Mutating a minibinder against an ArsR-family protein

The starting design is a 64-residue helical minibinder, and the modelling cannot say with confidence how it sits on its target. That target is a predicted ArsR-family transcriptional regulator from Chloroflexota, or possibly one domain of it.

Starting design: MTKEERMAVDAEWMRSLRRLLRFAQRLHAKDHNRENQQWFMLFIRLSKQILKRLEARKRRLEAQ

Target: MSQTRQQILQRLKERGRMTAAQLAEELGLTPVTVHYHLNILQRQGLVDAQVERRGVGRPRLVFFLREEALSQFPQGYHRLAARLLNELKSRLPEEEIHRLFIAMAQEIAVEHGERVRACRTLEEKLEALVELLGEEGFLARWERLGNELRLHQYNCPYNYVVHHHPEVCDLDRTLIALTLEADVERSSCILSGDLCCTFIIRTAAPSSVSFQREEPSYPSAA

Backbone model:
């Protein structure tokens, strides 16, 4: 996004409705330059225009943000989450905070239990897990490298809080382990400066990570 | 802190968290920005876990 276009959006957010001349004056630009950028923003669906008539003067074209543009601005929700985490740390010991995130992962795994129960192989569970992680905001991929299965996460959707609150990482690690019904080991971490977070997946005995899982094909006693 | 004082502090926390949770859930349903939705989900899930712990403590204190 151009710096000028960002400034135009900011002024429209602060002032509401503005003419191109008003924007040009505030930004130290020519009206021609401002019209150029407003046309781009209109094509992007972020700004709209309306003819405004007041009194007997010549009508003027006023510009304003479309509702879709409001999501382009930070809403401060990362600060709300950070405030809650700081409050928790002031009231609870570290181990209780870890248990909260583990409990959250357990609930997410239960919510997706039917999807996971349909999977018969670890590879099928990995595919389902990648889709689940995508819904949670993670860009993830898995691969076989020699005798190992690996899951890579290339971003963290909680990046604004995770550096001060690394306990948040208990959420994804636990969710991965529970979904795969396997032991997982983190071999790299974005917080440590690595390119991605990588989990090495071990084909452990099915009962080593406990949550309700489907018995795959123990069907019929008739 | 006495049993009654603990219950009063917990009740205030639960009331505040429930209000914030409903607010966050409404914003999550309306906001289509993926980054905002991820923050809402973290906040919603964390608030629910805290409420579960406070409700369990309340039941323990009431049951004696």
């Amino acid at each position: 996004m151009s710096q000028t276009r960002q400034q135009i959006l900011q002024r429209l957010k602060e002032r509401g409705r503005m003419t191109a001349a008003q924007l040009a004056e505030e930004l130290g630009l020519t009206p021609v330059t401002v019209h150029y950028h407003l046309n781009i923003l209109q094509r992007q669906g972020l700004v709209d225009a309306q003819v405004e008539r007041r009194g007997v003067g010549r009508p003027r074209l006023v510009f304003f943000l479309r509702e879709e543009a409001l999501s382009q601005f930070p809403q401060g929700y990362h600060r709300l989450a950070a405030r809650l985490l700081n409050e928790l740390k002031s009231r609870l010991p570290e181990e209780e905070i870890h248990r909260l995130f583990i409990a959250m992962a357990q609930e997410i795994a239960v919510e997706h239990g039917e999807r996971v129960r349909a999977c018969r192989t670890l590879e099928e569970k990995l595919e389902a897990l990648v889709e689940l992680l995508g819904e949670e905001g993670f860009l993830a991929r898995w691969e076989r490298l020699g005798n190992e299965l690996r899951l890579h996460q290339y971003n963290c959707p909680y990046n604004y809080v995770v550096h001060h609150h690394p306990e948040v990482c208990d959420l994804d690690r636990t969710l991965i382990a529970l979904t795969l019904e396997a032991d997982v080991e983190r071999s790299s971490c974005i917080l440590s400066g690595d390119l991605c977070c990588t989990f090495i997946i071990r084909t452990a005995a099915p009962s080593s990570v406990s949550f309700q899982r489907e018995e795959p094909s123990y069907p019929s006693a008739a | 802190m006495t049993k009654e004082e603990r219950m009063a502090v917990d009740a205030e926390w639960m009331r505040s968290l429930r209000r914030l949770l409903r607010f966050a859930q409404r914003l999550h349903a309306k906001d289509h920005n993926r980054e905002n939705q991820q923050w809402f989900m973290l906040f919603i899930r964390l608030s629910k876990q805290i409420l579960k712990r406070l409700e369990a403590r309340k039941r323990r204190l009431e049951a004696q």

All structures and outcomes here are computed predictions, untested by experiment. Each variant is made from the running best and ranked against it.

Q: Do Arg34→Gly and Asn36→Glu together hurt the binder's predicted binding?

A: No, it is essentially unchanged. Both positions lie in the binder's second helix. Neither design has a reliable placement, so there are no contacts to interpret. We keep the starting design.

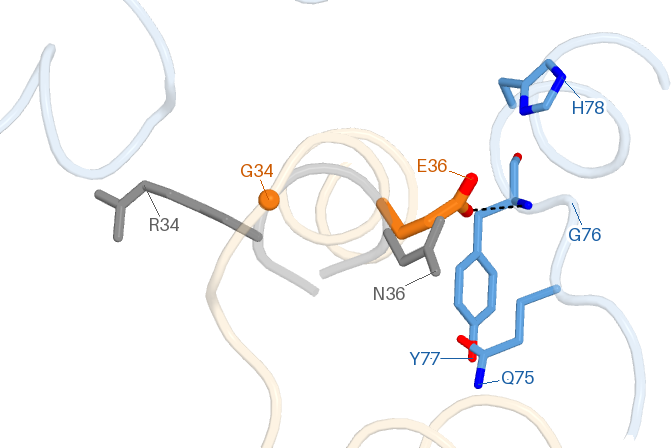
Arg34→Gly and Asn36→Glu, with the old binder laid onto the new pose, old side chains gray, new ones orange, and target Gln75, Tyr77 and His78 blue. These views use one predicted model apiece and draw its polar contacts as dashes; some don't hold up in repeat predictions, and the text doesn't count them.

Q: Is modelled binding better after Leu46→Trp and Gln49→Met, or not?

A: Not. It's worse. These mutations lie farther along the second helix. The placement stays uncertain, and we cannot blame either one individually. Both are dropped.

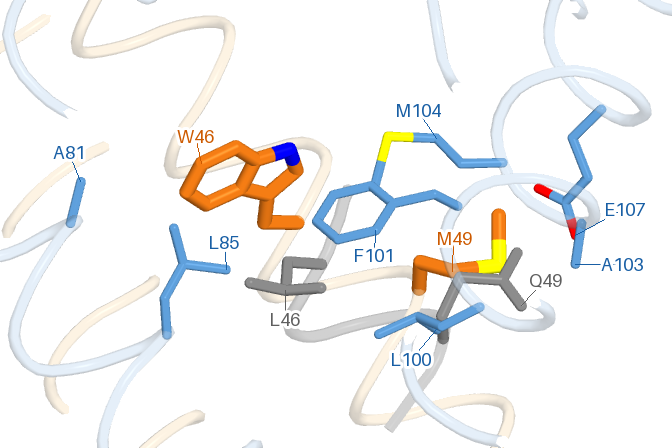
Leu46→Trp and Gln49→Met, with target Leu85, Phe101, Met104 and Glu107.

Q: What is your best estimate: does Phe40→Leu strengthen, weaken or preserve binding?

A: Strengthens, by the computed estimate. The binder now takes a definite position, with Leu40 of its second helix against target Tyr77. Leucine is still hydrophobic but smaller, so it may fit where the ring could not. This variant becomes the running best.

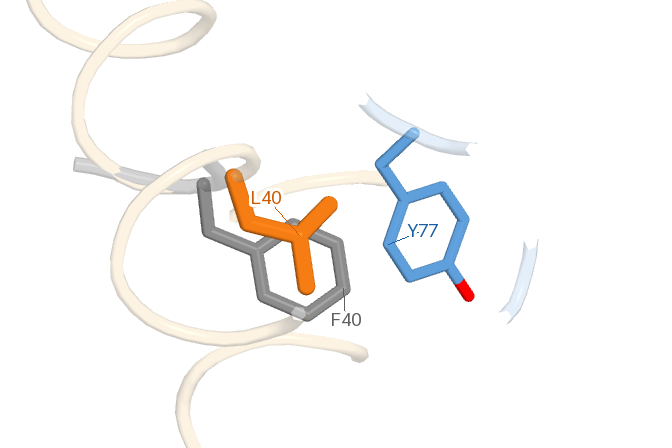
Phe40→Leu, with target Tyr77.

Q: Weaker or stronger: the binder with Phe43→Trp?

A: Neither, as predicted. Either ring rests on target Leu80 and Leu84, while a few contacts elsewhere disappear, including a hydrogen bond from binder Asn36 to the backbone of target Phe73. Extra bulk seems to buy nothing here, and Phe43 stays.

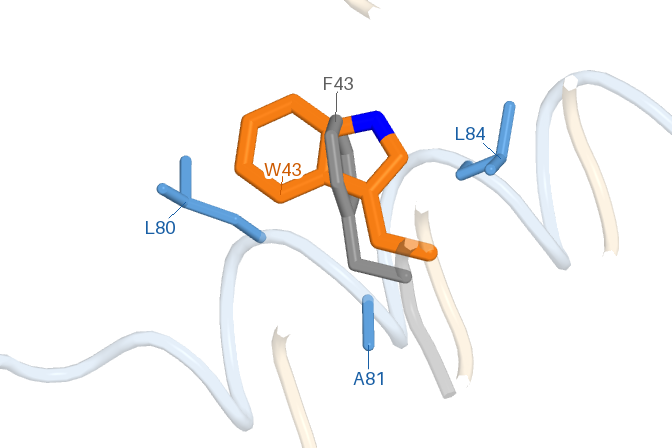
Phe43→Trp, with target Leu80, Ala81 and Leu84.

Q: Is Trp13→Asp expected to increase the binder's affinity?

A: No; a decrease is expected. Trp13, in the binder's first helix, lies against target Glu87 and Arg91. Aspartate trades that packing for a salt bridge with Arg91. Charged side chains have carbon stems that a broad ring can cover, and that cover is apparently worth more than the charge pair. We keep tryptophan.

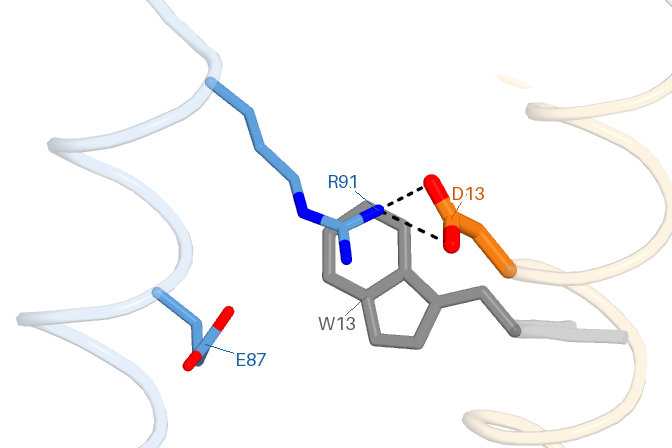
Trp13→Asp, with target Glu87 and Arg91.

Q: Will Leu42→Ser let the binder engage the target more strongly?

A: No, far less strongly, by prediction. Leu42, in the second helix, touches target Tyr158. With small, polar serine there, the binder can no longer be placed reliably, suggesting that it has lost a hydrophobic anchor. Serine is dropped.

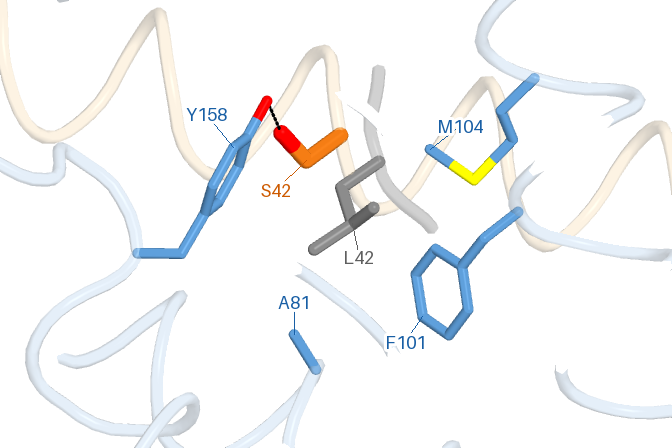
Leu42→Ser, with target Ala81, Phe101, Met104 and Tyr158.

Q: Does Leu42→Phe hurt predicted binding?

A: No, it helps greatly. Phenylalanine keeps the contact with target Tyr158 and also reaches Ala81, Leu85, Phe101, Met104 and Val168. Elsewhere, binder Trp13 gains a contact with target Leu88. The progression from serine through leucine to phenylalanine suggests a hydrophobic pocket that leucine only partly fills. Phe42 joins Leu40 in the running best.

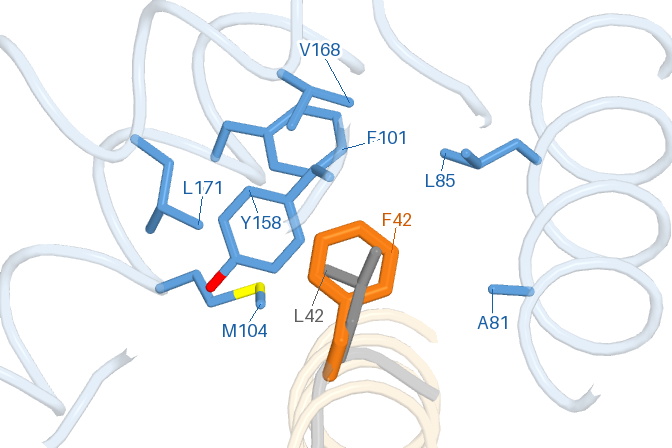
Leu42→Phe, with target Ala81, Leu85, Phe101, Met104, Tyr158 and Val168.

Q: Is computed binding better after Trp39→Ser and Ile50→Val, or not?

A: Not. It's far worse. Binder Trp39 spreads across target Tyr77, His78, Ala81, Tyr158, Tyr160 and Val161, whereas serine reaches only His78, forming a hydrogen bond. Binder Asn33 also loses its hydrogen bonds to the target backbone. Valine at 50 retains isoleucine's contacts with target Leu84 and Leu88. The missing tryptophan is therefore the likelier cause, though a paired change cannot prove it. Neither mutation is kept.

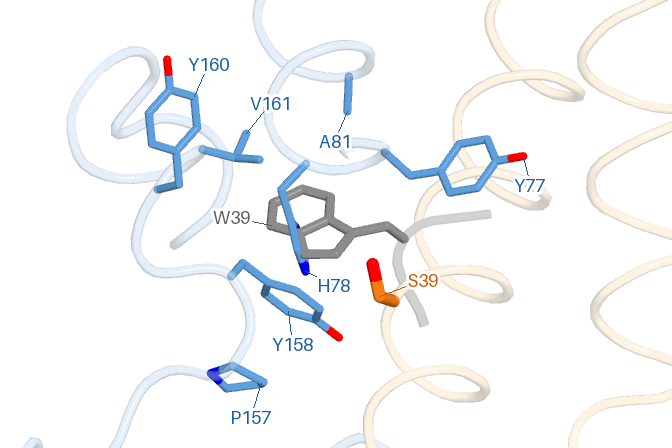
Trp39→Ser, with target Tyr77, His78, Tyr158, Tyr160 and Val161.

Q: Would you estimate that Asn36→Met strengthens, weakens or preserves binding?

A: Weakens, and greatly, by this prediction. Binder Asn36 hydrogen-bonds to the backbone of Phe73 and Gln75 in a target loop. Methionine still touches target Pro74 and Tyr77 but has no amide to make those bonds. Binder Asn33 also loses its bonds to the backbone of target Ser71 and Gln72. This loop seems to need polar partners, so Asn36 stays.

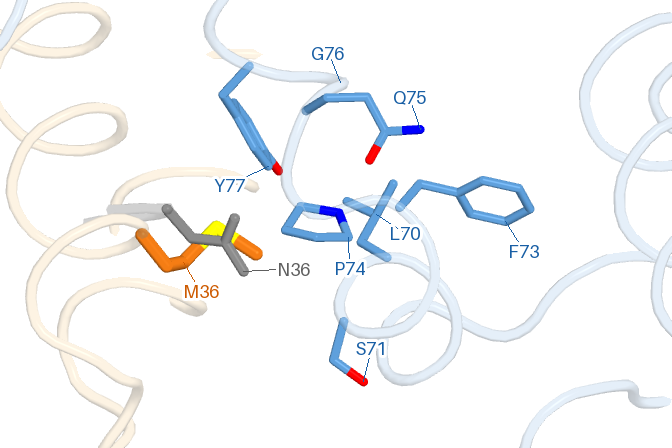
Asn36→Met, with target Phe73, Pro74, Gln75 and Tyr77.

Q: Weaker or stronger: the binder with Asp31→Leu?

A: Much weaker, as modelled. Asp31, in the loop between the binder's helices, only grazes target Ser71, Gln75 and Tyr77. Leucine settles against Ser71, but binder Asn33 loses its hydrogen bonds to the target loop, and binder Trp13 leaves target Leu88. Aspartate's own contacts hardly explain so large an effect; it may help shape the binder's turn. We retain it.

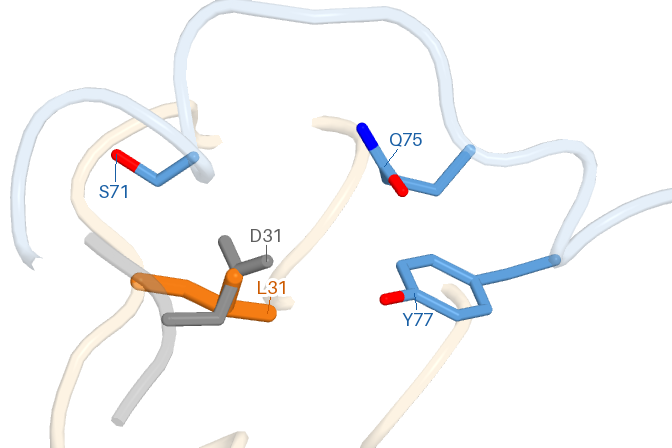
Asp31→Leu, with target Ser71, Gln75 and Tyr77.

Q: Is Arg53→Tyr expected to increase affinity for the target?

A: Yes, an increase is expected. Late in the second helix, Arg53 forms a salt bridge with target Glu96 and a hydrogen bond to the backbone of Arg99, but also sits near Arg99's positive charge. Tyrosine instead lies against target Leu92, Leu100 and Pro219. Less repulsion and more nonpolar contact plausibly outweigh the lost polar bonds. Tyr53 is carried forward.

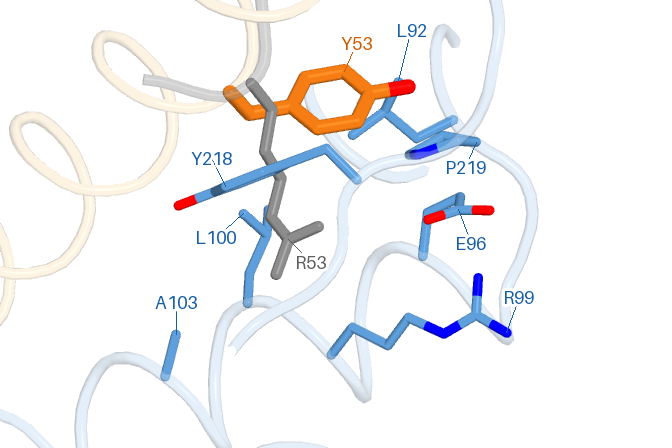
Arg53→Tyr, with target Leu92, Glu96, Arg99, Leu100 and Pro219.

Q: Will Asn36→Tyr let the binder engage the target more strongly?

A: No, less strongly, by prediction. Like methionine, tyrosine touches target Pro74 and Tyr77 but gives up the bonds to the backbone of Phe73 and Gln75. Its hydroxyl can form hydrogen bonds, yet probably sits too far out to replace a short amide. Asn36 stays again.

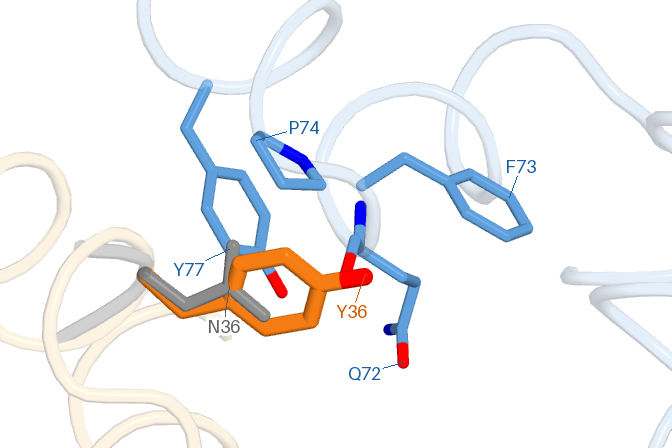
Asn36→Tyr, with the old binder laid onto the new pose, beside target Gln72, Phe73, Pro74 and Tyr77.

Q: Does Leu27→Asn hurt modelled binding?

A: No, it is essentially unchanged. Leu27, in the first helix, leans on target Tyr77, which asparagine only brushes. Other contacts come and go: binder Phe23 picks up that tyrosine and binder Leu20 meets target Leu84, perhaps compensating. The running best stays as it is.

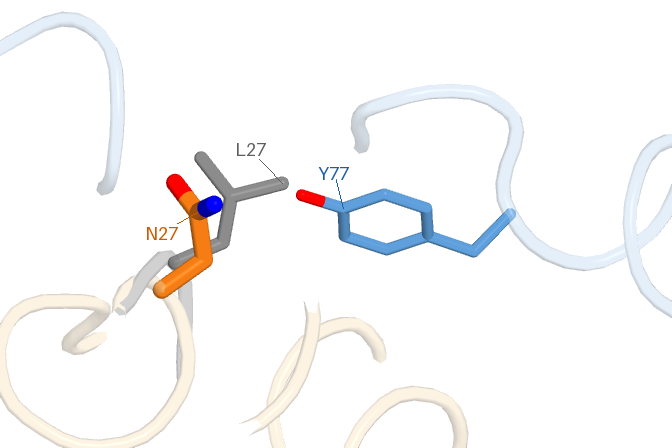
Leu27→Asn, with target Tyr77.

Q: Is predicted binding better after Ile50→Val alone, or not?

A: Not better; about the same. The shorter side chain keeps target Leu88 and lets go of Leu84. Although the binder now carries Tyr53, this tolerance supports the inference that Trp39→Ser drives the loss in the earlier pair. We keep Ile50.

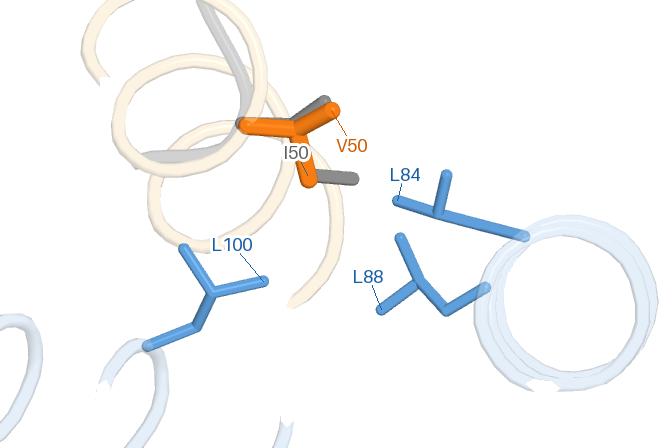
Ile50→Val, with target Leu84, Leu88 and Leu100.

Q: By your best estimate, do Leu27→Asn and Phe43→Ile together strengthen, weaken or preserve binding?

A: They strengthen it, by the computed estimate. Asn27 again only skims target Tyr77. Ile43 keeps target Leu80 and exchanges Leu84 for Ala81, while binder Leu20 now meets both of those leucines. Since Leu27→Asn alone changes little, the gain points to Ile43, although it may depend on Asn27 being present. A compact side chain may let the helices nestle better than phenylalanine or tryptophan does. Both mutations are kept.

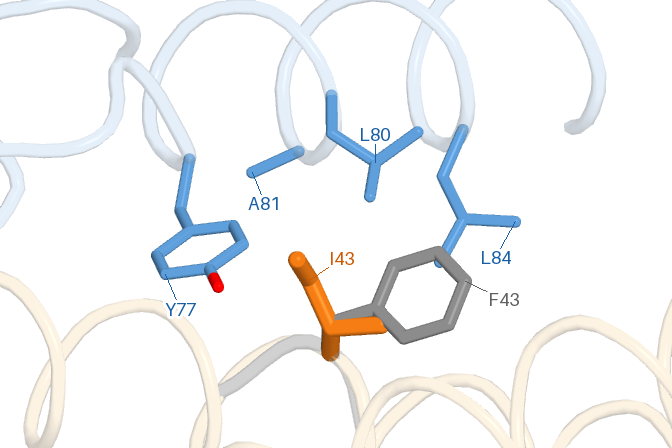
Phe43→Ile, with target Tyr77, Leu80, Ala81 and Leu84.

That variant is the overall best, carrying Leu27→Asn, Phe40→Leu, Leu42→Phe, Phe43→Ile and Arg53→Tyr. It ranks far above the start, and its interface is predicted with confidence.

Final design: MTKEERMAVDAEWMRSLRRLLRFAQRNHAKDHNRENQQWLMFIIRLSKQILKYLEARKRRLEAQ

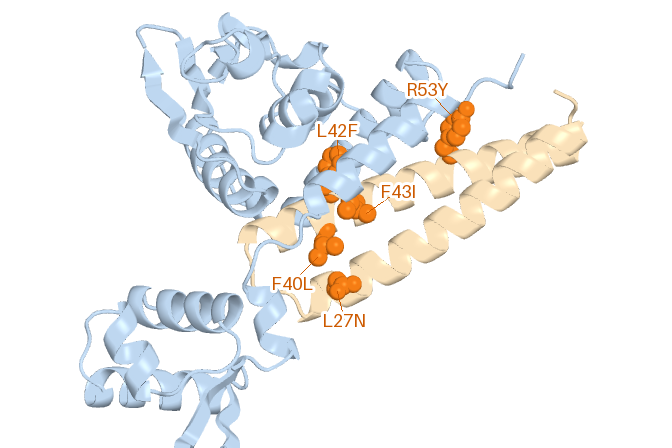
The whole final complex, with the target pale blue, the binder pale orange and side chains that differ from the start as orange spheres.

For this target, the predictions favor a hydrophobic face on the binder's second helix, with size matched to each site. They favor large aromatics at 39 and 42: tryptophan across the target patch around His78 and Tyr158, and phenylalanine in the pocket by Phe101 and Met104. At 40 and 43 they prefer leucine and isoleucine, respectively, to rings, and at 53 tyrosine to arginine. Binder Leu46 and Ile50 continue this face, with valine tolerated at 50, and Trp13, Leu20 and Phe23 add packing from the first helix.

Around that face, the predictions favor Asn36 bonded to the target's loop backbone, alongside binder Asn33, with Asp31 retained in the turn. The final model also pairs binder Arg45 with target Glu111 and Glu136, and binder Lys52 with target Glu107, though no variant tests those salt bridges. The predictions argue against small polar replacements for the anchors at 13, 42 and probably 39, and against trading the short polar side chains at 31 and 36 for greasy or bulky ones.